# Reshaping a minibinder against ariadne-2

The starting design is a 65-residue minibinder, built from strands and loops, that lies across the helices of probable protein ariadne-2 from Cyprinoidei.

Target sequence: MSNDEKRYDGSETDIKFVKRCCDIDPYDDDPNVLRAELSCGHVTAPQTLTDYCRIQLEQGKPELICPKCKQQWSYIEVRKLAKLTPEEHQNFEENLAKNAARKMVDIKNVSILPSHLLSSHVLKVG

Starting binder: DITFKVRIKNNKVGIEPPDAVIESIEKYGDYFVAKIRKGNDIYVAFIYIDDGELVVRLFLLEKKQ

The predicted pose of the binder on its target:
Amino acid sequence: MSNDEKRYDGSETDIKFVKRCCDIDPYDDDPNVLRAELSCGHVTAPQTLTDYCRIQLEQGKPELICPKCKQQWSYIEVRKLAKLTPEEHQNFEENLAKNAARKMVDIKNVSILPSHLLSSHVLKVG
Amino acid sequence: DITFKVRIKNNKVGIEPPDAVIESIEKYGDYFVAKIRKGNDIYVAFIYIDDGELVVRLFLLEKKQ
């Protein structure tokens, strides 16, 4: 059995640390575990957030939504608060993209891209 | 390996090679997903802004035999 569960140690920047129990998983209740407040106000530990989001992605969800209040978490927030490893980072981005693409209709709406960013990008599969 | 070159200017998007087609682009919170067809293959791009920098990741969704 692996014991490499991710934890906050308090040195992480731009995280609102709290000592409250997790709102996402009732079994994530160890009083000695440092937790963080999400933008929706609910509380999580990093491994719990990772595991919850992984399950959502495996179920084909194209967005990450709080199970308590149904507010969507931004991808950047989840990446930071879940302390995603590079491998987890890649898997999350890939699954979010693929889940979304499978639900998309063939309608091109390029006006929603950040139009103030002039760019030429070389996109490479790999 | 496959390479696309994408240009974005004034709400217009161009893509190279010319046989590649951007089929759809949708916004999902703080990121965008684009579906790109080239021949029988479908690729998907995950697009977001990180500290003012555009980040794009490309994945193969389907490859027909």
């Amino acid at each position: 059995m692996s014991n490499d569960e991710k934890r906050y140690d308090g040195s992480e920047t731009d995280i609102k640390f709290v000592k409250r129990c997790c709102d996402i998983d009732p079994y994530d209740d160890d009083p000695n575990v440092l937790r963080a407040e999400l933008s929706c106000g609910h509380v999580t530990a990093p491994q719990t957030l990772t595991d919850y989001c992984r399950i959502q992605l495996e179920q084909g969800k194209p967005e990450l939504i709080c199970p308590k209040c149904k507010q969507q978490w931004s991808y950047i927030e989840v990446r930071k608060l879940a302390k995603l490893t590079p491998e987890e980072h890649q898997n999350f981005e890939e699954n979010l993209a693929k889940n979304a693409a499978r639900k998309m209709v063939d309608i091109k709406n390029v006006s929603i891209l950040p139009s103030h960013l002039l760019s030429s990008h070389v996109l490479k599969v790999g | 390996d496959i390479t696309f070159k994408v240009r974005i200017k004034n709400n217009k998007v161009g893509i190279e090679p010319p046989d590649a087609v951007i089929e759809s682009i949708e916004k999902y919170g703080d990121y965008f997903v684009a579906k790109i067809r080239k021949g029988n293959d479908i690729y998907v791009a995950f697009i977001y802004i990180d500290d003012g920098e555009l980040v794009v990741r490309l994945f193969l969704l389907e490859k027909k035999q």

The binder's Phe46, Tyr48 and Phe59 rest on the target helix bearing Glu93 and Ala97. Its loop from Tyr28 to Tyr31 reaches the target's Pro62 and Tyr75, while its N-terminal stretch pairs backbones with the target's C-terminal tail. Every structure and outcome here is a model prediction, and experiments might tell a different story.

Each round changes the baseline, meaning the best design so far.

## Round 1: I22R and I25Y

Q: What happens when two isoleucines in the third strand become larger and more polar?

A: Predicted affinity is about the same, and the baseline stays. Arg22 gives up isoleucine's contact with the target's Lys108. Tyr25 leaves the target's Val110, Ile112 and Leu113 and only grazes Met104. That hydrophobic patch seems dispensable.

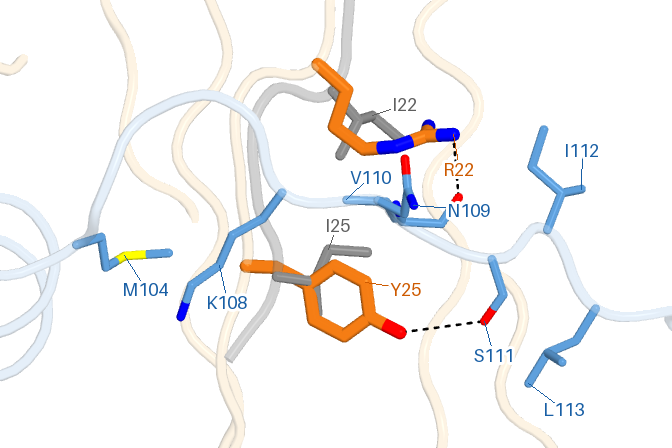
I25Y and I22R near the target's Met104, Lys108 and Ile112, with old side chains gray, new ones orange and target residues blue. Throughout, dashed lines are the polar contacts of just the one model drawn; a bond that most other predictions lack is treated as absent in the text.

## Round 2: V6Q and Y31L

Q: How do glutamine in the first strand and leucine in a loop fare?

A: Computed binding goes down sharply. Gln6 keeps its backbone hydrogen bond to the target's His121 but loses valine's packing on Leu123. Leu31 still touches the target's Tyr75, without tyrosine's contact with Leu96 or hydrogen bond to the Pro62 backbone. Either loss could matter.

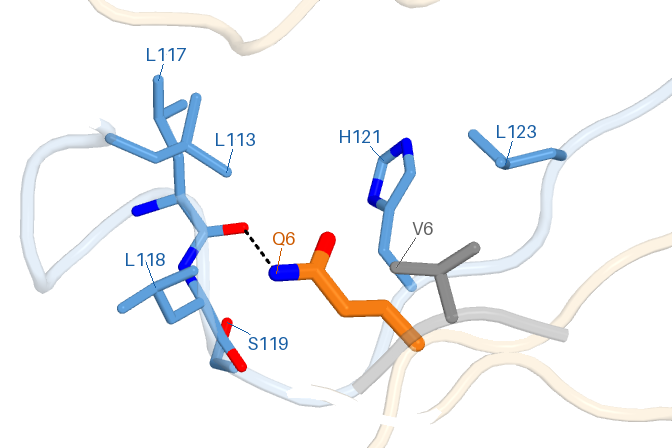
V6Q beside the target's His121 and Leu123.

## Round 3: E26H, Y28T and F46L

Q: What comes of adding a histidine while shrinking two aromatics?

A: The variant scores below the baseline. His26 meets the target's Met104, as glutamate does. Thr28 keeps the target's Glu63 but loses Pro62 and Ala100, and Leu46 no longer reaches Tyr75 or Leu96. The smaller side chains probably leave hydrophobic surface uncovered.

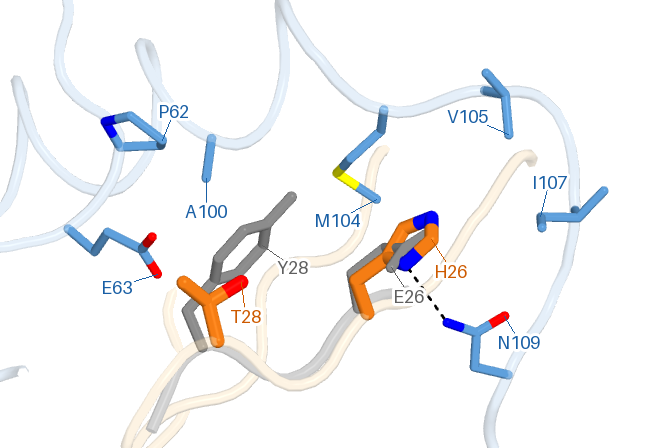
Y28T and E26H with the target's Pro62, Glu63, Ala100 and Met104.

## Round 4: K9R, D30N and F59Y

Q: What do three chemically conservative changes do?

A: The predicted effect is strongly negative. In the baseline, Lys9 touches the target's Leu118, Asp30 hydrogen-bonds to the backbone of Tyr75 and Ile76, and Phe59 covers Glu93, Glu94 and Ala97. The variant cannot be placed reliably, so its contacts offer no explanation.

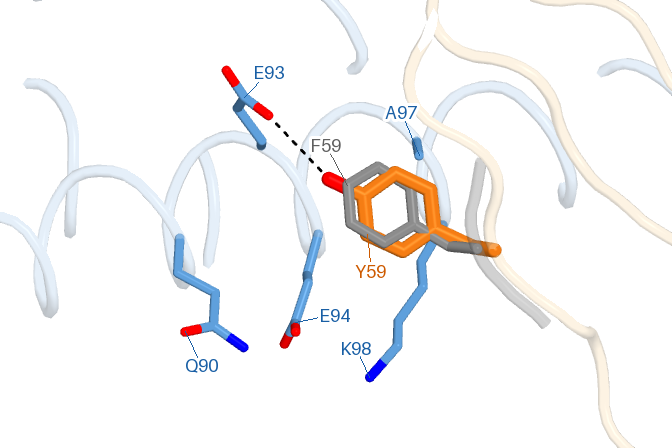
F59Y by the target's Glu93, Glu94 and Ala97.

## Round 5: I2V and Y31R

Q: What if position 2 shrinks and position 31 gains a charge?

A: This is expected to be a much weaker binder. Val2 keeps the backbone bond to the target's Val125 but loses the packing. Arg31 preserves the hydrogen bond to the target's Pro62, yet leaves Tyr75 and Leu96. Alongside round 2, this suggests that tyrosine suits the site by packing and hydrogen-bonding at once.

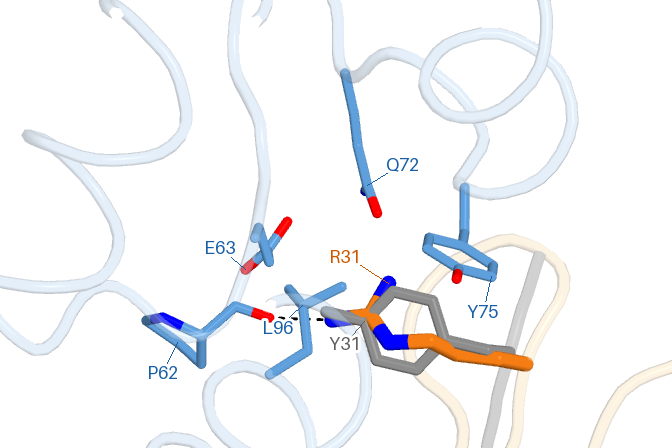
Y31R among the target's Pro62, Tyr75 and Leu96.

## Round 6: F4I, Y28L and D50Q

Q: How does the binder respond to two aliphatic replacements and one less acid?

A: Predicted affinity is lower. Ile4 lets go of the target's Leu123, and Leu28 holds Glu63 without reaching Pro62 or Ala100. Gln50 turns a salt bridge with the target's Arg79 into a neutral hydrogen bond. All three could contribute.

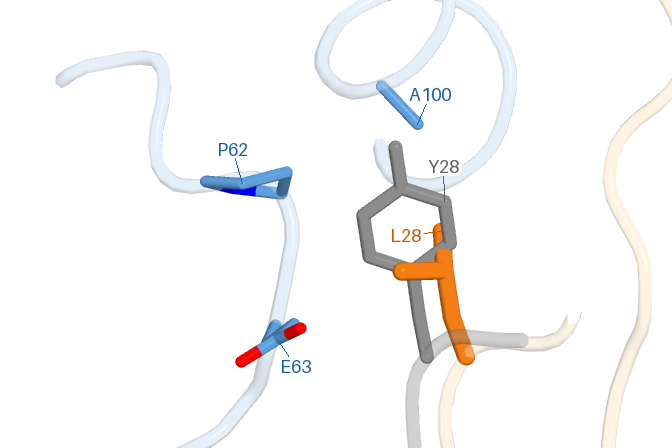
Y28L near the target's Pro62, Glu63 and Ala100, with the old binder laid onto the new pose.

## Round 7: L58R, F59I and L60F

Q: What follows from rewriting three consecutive positions in the last strand?

A: Computed binding goes down. Arg58 leaves the target's Leu123 and Val125 for a salt bridge with Glu93, while Ile59 moves from the helix to Val125. Phe60 packs against the target's Glu94, Ala97 and Lys98, but the backbone bond to Lys98 disappears. The binder's Tyr31 and Tyr48 also lose the target's Tyr75, so the rearrangement may disturb its neighbors.

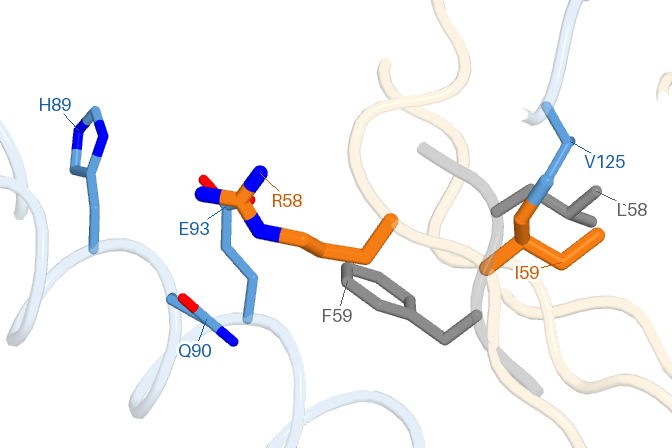
L58R and F59I with the target's Gln90, Glu93 and Val125, the old binder laid onto the new pose.

## Round 8: V21E and G29K

Q: What do an acid in the third strand and a base in the following loop bring?

A: The pair scores above the baseline and is carried forward. Position 21 has no lasting target contact either way. Where glycine only brushes the target's Gln72, Lys29 hydrogen-bonds to its backbone and packs against Gln72 and Ser74, plausibly steadying the loop. The pose shifts, and the binder's Ile2 and Phe4 lose their backbone bonds to the tail.

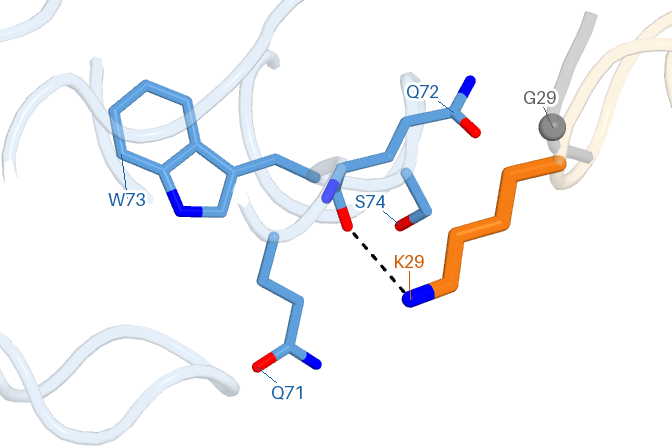
G29K beside the target's Gln72 and Ser74.

## Round 9: K29N and F46V

Q: What happens with shorter side chains at positions 29 and 46?

A: Predicted affinity is far lower, and the pose moves. Asn29 reproduces lysine's contacts with the target's Gln72 and Ser74. Val46, however, loses the target's Tyr75 and Leu96 and only skims Glu93 and Ala97, making the missing ring the likelier cause.

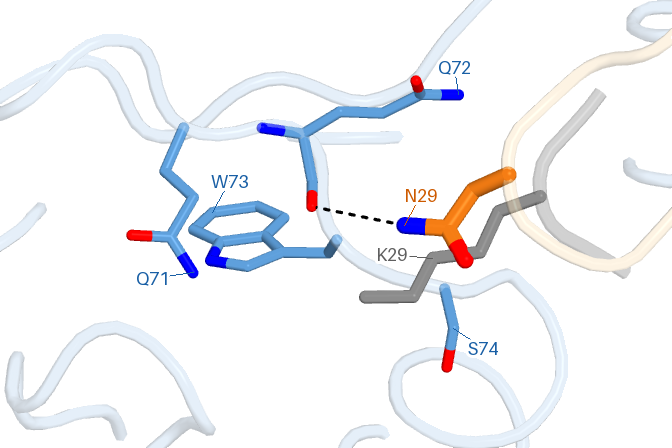
K29N next to the target's Gln72 and Ser74.

## Round 10: F4Q and F46R

Q: How does the design fare when two phenylalanines turn polar?

A: It scores far below the baseline. Phe4 makes only glancing contact with the target's tail, whereas Phe46 sits against Tyr75, Glu93, Leu96 and Ala97. A charge may suit that largely hydrophobic site poorly, though the variant's placement is too uncertain to tell.

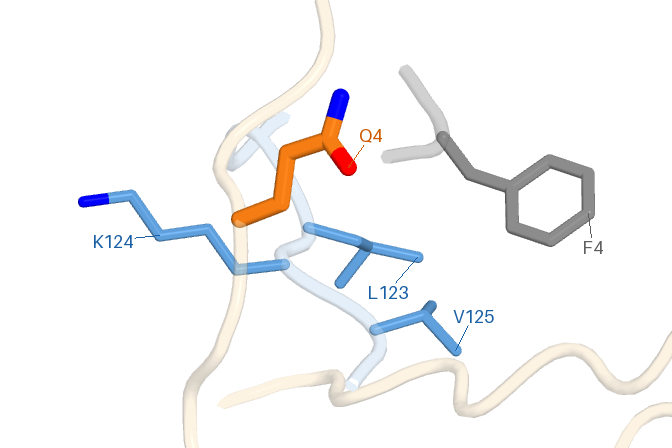
F4Q near the target's Leu123, Lys124 and Val125, with the variant laid onto the earlier design's pose.

## Round 11: F32H and V56F

Q: What do a histidine in the fourth strand and a phenylalanine in the sixth do?

A: Computed binding is essentially unchanged, so neither is kept. In a shifted pose, His32 touches the target's Leu113, which Phe32 no longer holds in this baseline. Phe56 adds the target's His121 to valine's contact with Leu123. Extra packing toward the tail seems to buy little.

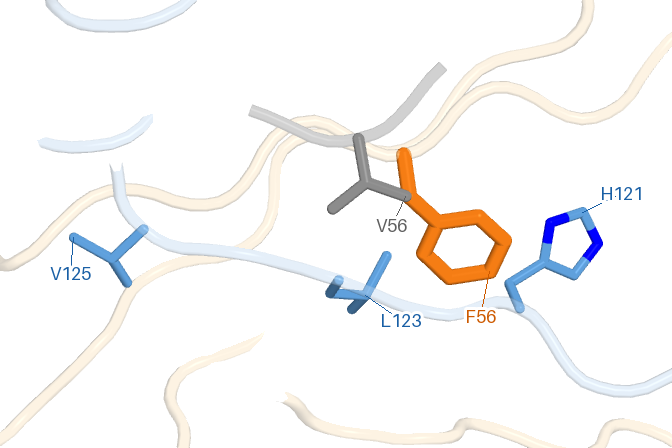
V56F against the target's His121 and Leu123.

## Round 12: G14E and S24G

Q: What if one strand loses a glycine and another gains one?

A: The predicted effect is positive, making this the baseline. Position 14 stays clear of the target, and Gly24, like serine, only grazes its Met104, now along with Ile107. The pose shifts, and the binder's Ile2, Phe4 and Val6 regain backbone bonds to the tail. Any benefit looks indirect.

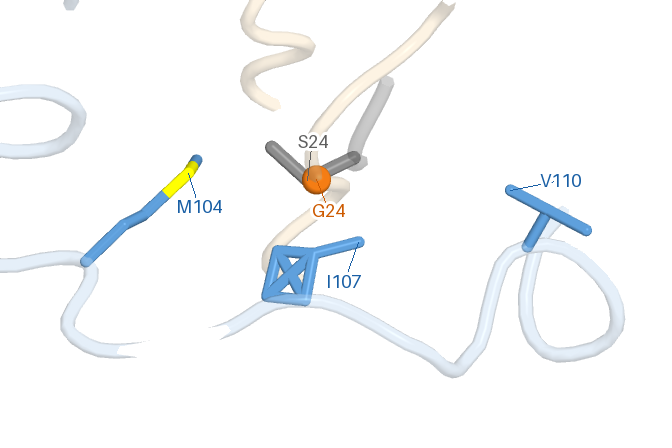
S24G near the target's Met104 and Ile107.

## Round 13: G24S and L61S

Q: What does serine do at both 24 and 61?

A: The result is expected to be a weaker binder, in an altered pose. Ser24 settles against the target's Met104, while Ser61 loses leucine's packing on Lys98 and Arg102. Serine is probably too small to cover those long side chains, though undoing the glycine may also cost something.

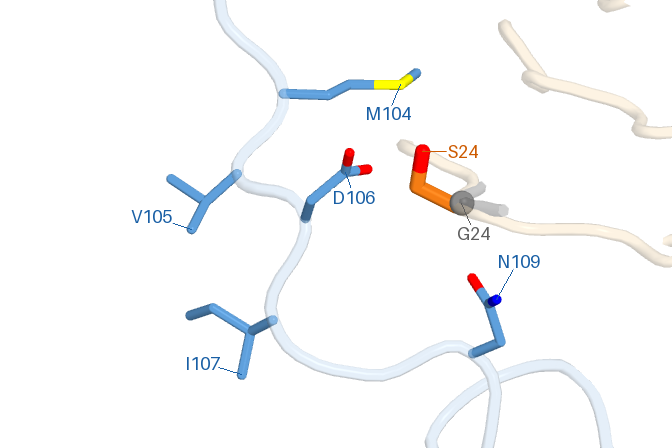
G24S alongside the target's Met104 and Ile107.

## Round 14: I8P, Y28L and L58N

Q: How do proline and asparagine in the strands combine with leucine in the loop?

A: Computed binding goes down. Pro8 keeps the target's Ser115 and Leu118 and adds Ser119. Asn58 retains its tail contacts and gains a hydrogen bond to the target's Lys124 backbone. Leu28 holds the target's Pro62 but loses Glu63 and Ala100, again covering less than tyrosine. A proline within a strand could also strain the fold.

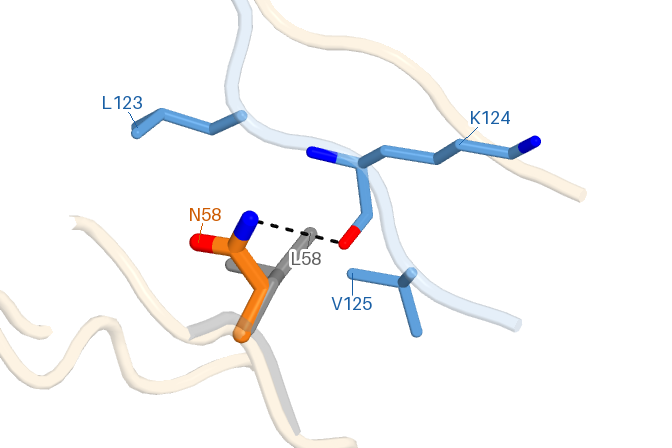
L58N with the target's Leu123, Lys124 and Val125.

## Round 15: D1N and K5T

Q: What comes of removing two charges near the N-terminus?

A: The variant scores about level with the baseline, which stays. Asp1 and Lys5 only brush the target's tail, and their replacements make no lasting contact, so there seems little to lose.

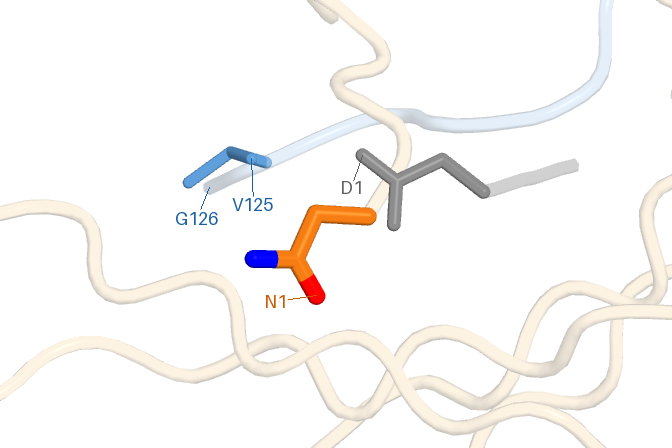
D1N near the target's Val125 and Gly126.

## Round 16: N11G, P17V and L61F

Q: What happens when two loop changes accompany a ring at position 61?

A: Predicted affinity is higher, and all three are kept. Positions 11 and 17 stay off the target. Phe61 preserves leucine's contacts with the target's Lys98 and Arg102 and adds Ala101. A broad ring suits the hydrocarbon stems of these basic residues, although the loop changes may contribute. The N-terminal backbone bonds to the tail disappear again.

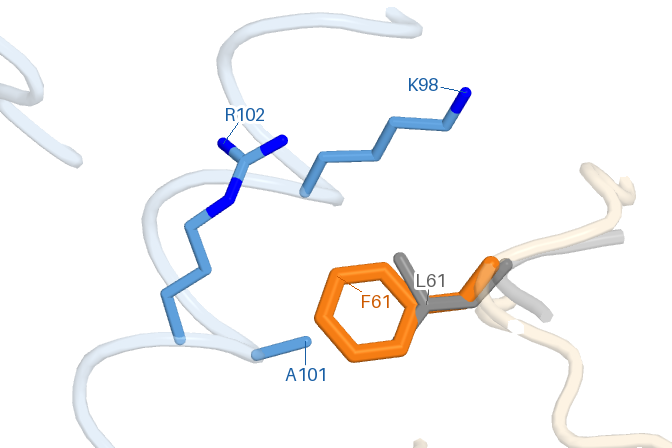
L61F by the target's Lys98, Ala101 and Arg102, with the old binder laid onto the new pose.

## Round 17: F4M and V44A

Q: What do a flexible methionine and a small alanine bring?

A: This is expected to be a stronger binder, and it becomes the baseline. Neither phenylalanine nor methionine at 4 holds the target here, and Ala44 touches the target's Ala97 just as valine does. The pose shifts, but the contacts do not explain the gain.

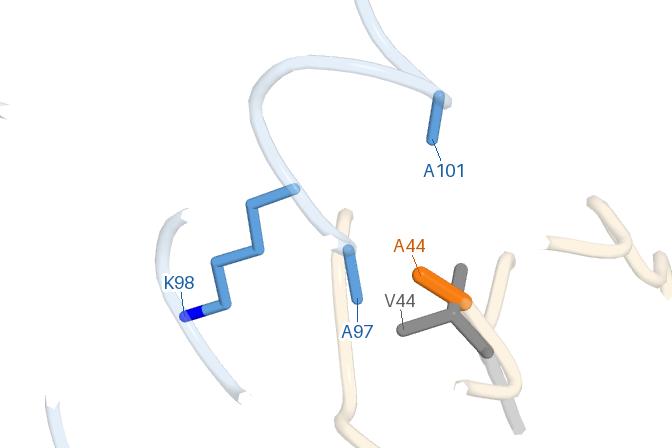
V44A facing the target's Ala97, Lys98 and Ala101.

## Round 18: K29P and F46L

Q: How do proline in the loop and leucine in the fifth strand fare?

A: The predicted effect is negative. Pro29 still touches the target's Gln72 but, lacking a hydrogen-bond donor, loses the bond to its backbone, along with the Ser74 contact. Leu46 keeps the target's Glu93 and loses Tyr75, Leu96 and Ala97. Both sites appear less well filled.

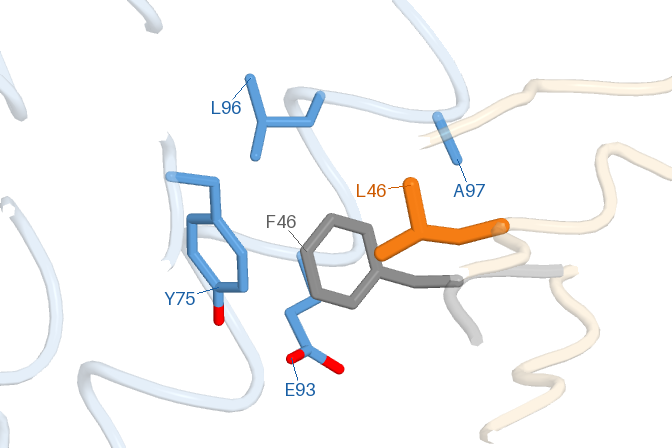
F46L among the target's Tyr75, Glu93, Leu96 and Ala97.

## Round 19: R7I and D30L

Q: What if two charged residues become hydrophobic?

A: Computed binding goes down steeply, and the pose changes. Ile7 touches the target's Ser120 and removes arginine's potentially repulsive approach to Lys124. Leu30 keeps the target's Ser74 but loses the hydrogen bonds to the Tyr75 and Ile76 backbone. Aspartate probably suits the exposed amides at the start of that helix, which would also fit the drop with asparagine in round 4.

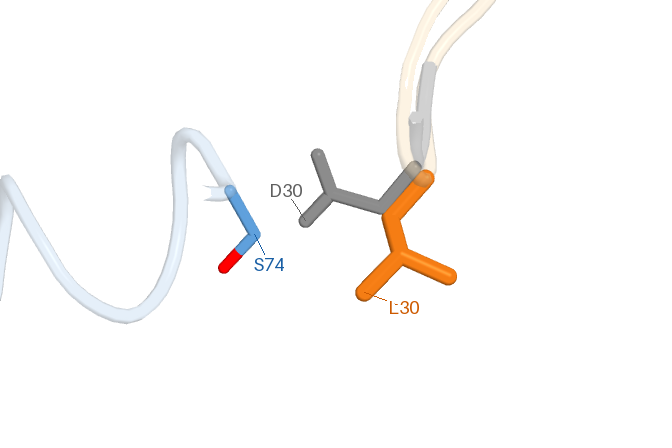
D30L beside the target's Ser74, with the old binder laid onto the new pose.

## The final design

The best design comes from round 17 and carries F4M, N11G, G14E, P17V, V21E, S24G, G29K, V44A and L61F. It scores far above the start, with a confidently predicted interface.

Final binder: DITMKVRIKNGKVEIEVPDAEIEGIEKYKDYFVAKIRKGNDIYAAFIYIDDGELVVRLFLFEKKQ

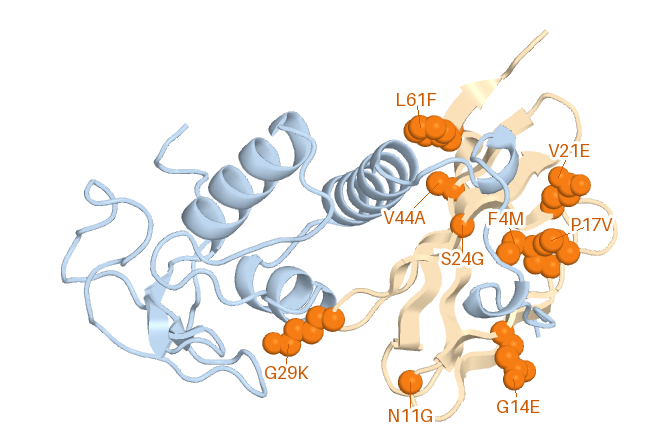
The whole final complex, with the target pale blue, the binder pale orange and side chains that differ from the start as orange spheres.

## What this target wants

No change is tested alone, so these preferences are inferred. The predictions favor aromatic cover over the target's helices: binder Phe46 against Tyr75, Leu96 and Ala97, flanked by Tyr48 and Phe59, with Phe61 across Lys98, Ala101 and Arg102. Alanine suffices at binder position 44.

In the binder's loop, they favor Tyr28 and Tyr31 around the target's Pro62, a hydrogen-bond donor such as Lys29 toward Gln72, and Asp30 against the backbone of Tyr75 and Ile76. The binder's Asp50 and Arg57 supply complementary charges for the target's Arg79 and Glu93.

The predictions argue against replacing the rings at binder positions 28, 31 and 46 with smaller or charged side chains, neutralizing Asp30, or shrinking position 61 to serine. Backbone pairing with the target's tail comes and goes as designs improve, so it looks less valuable than the helical face and the loops beside it.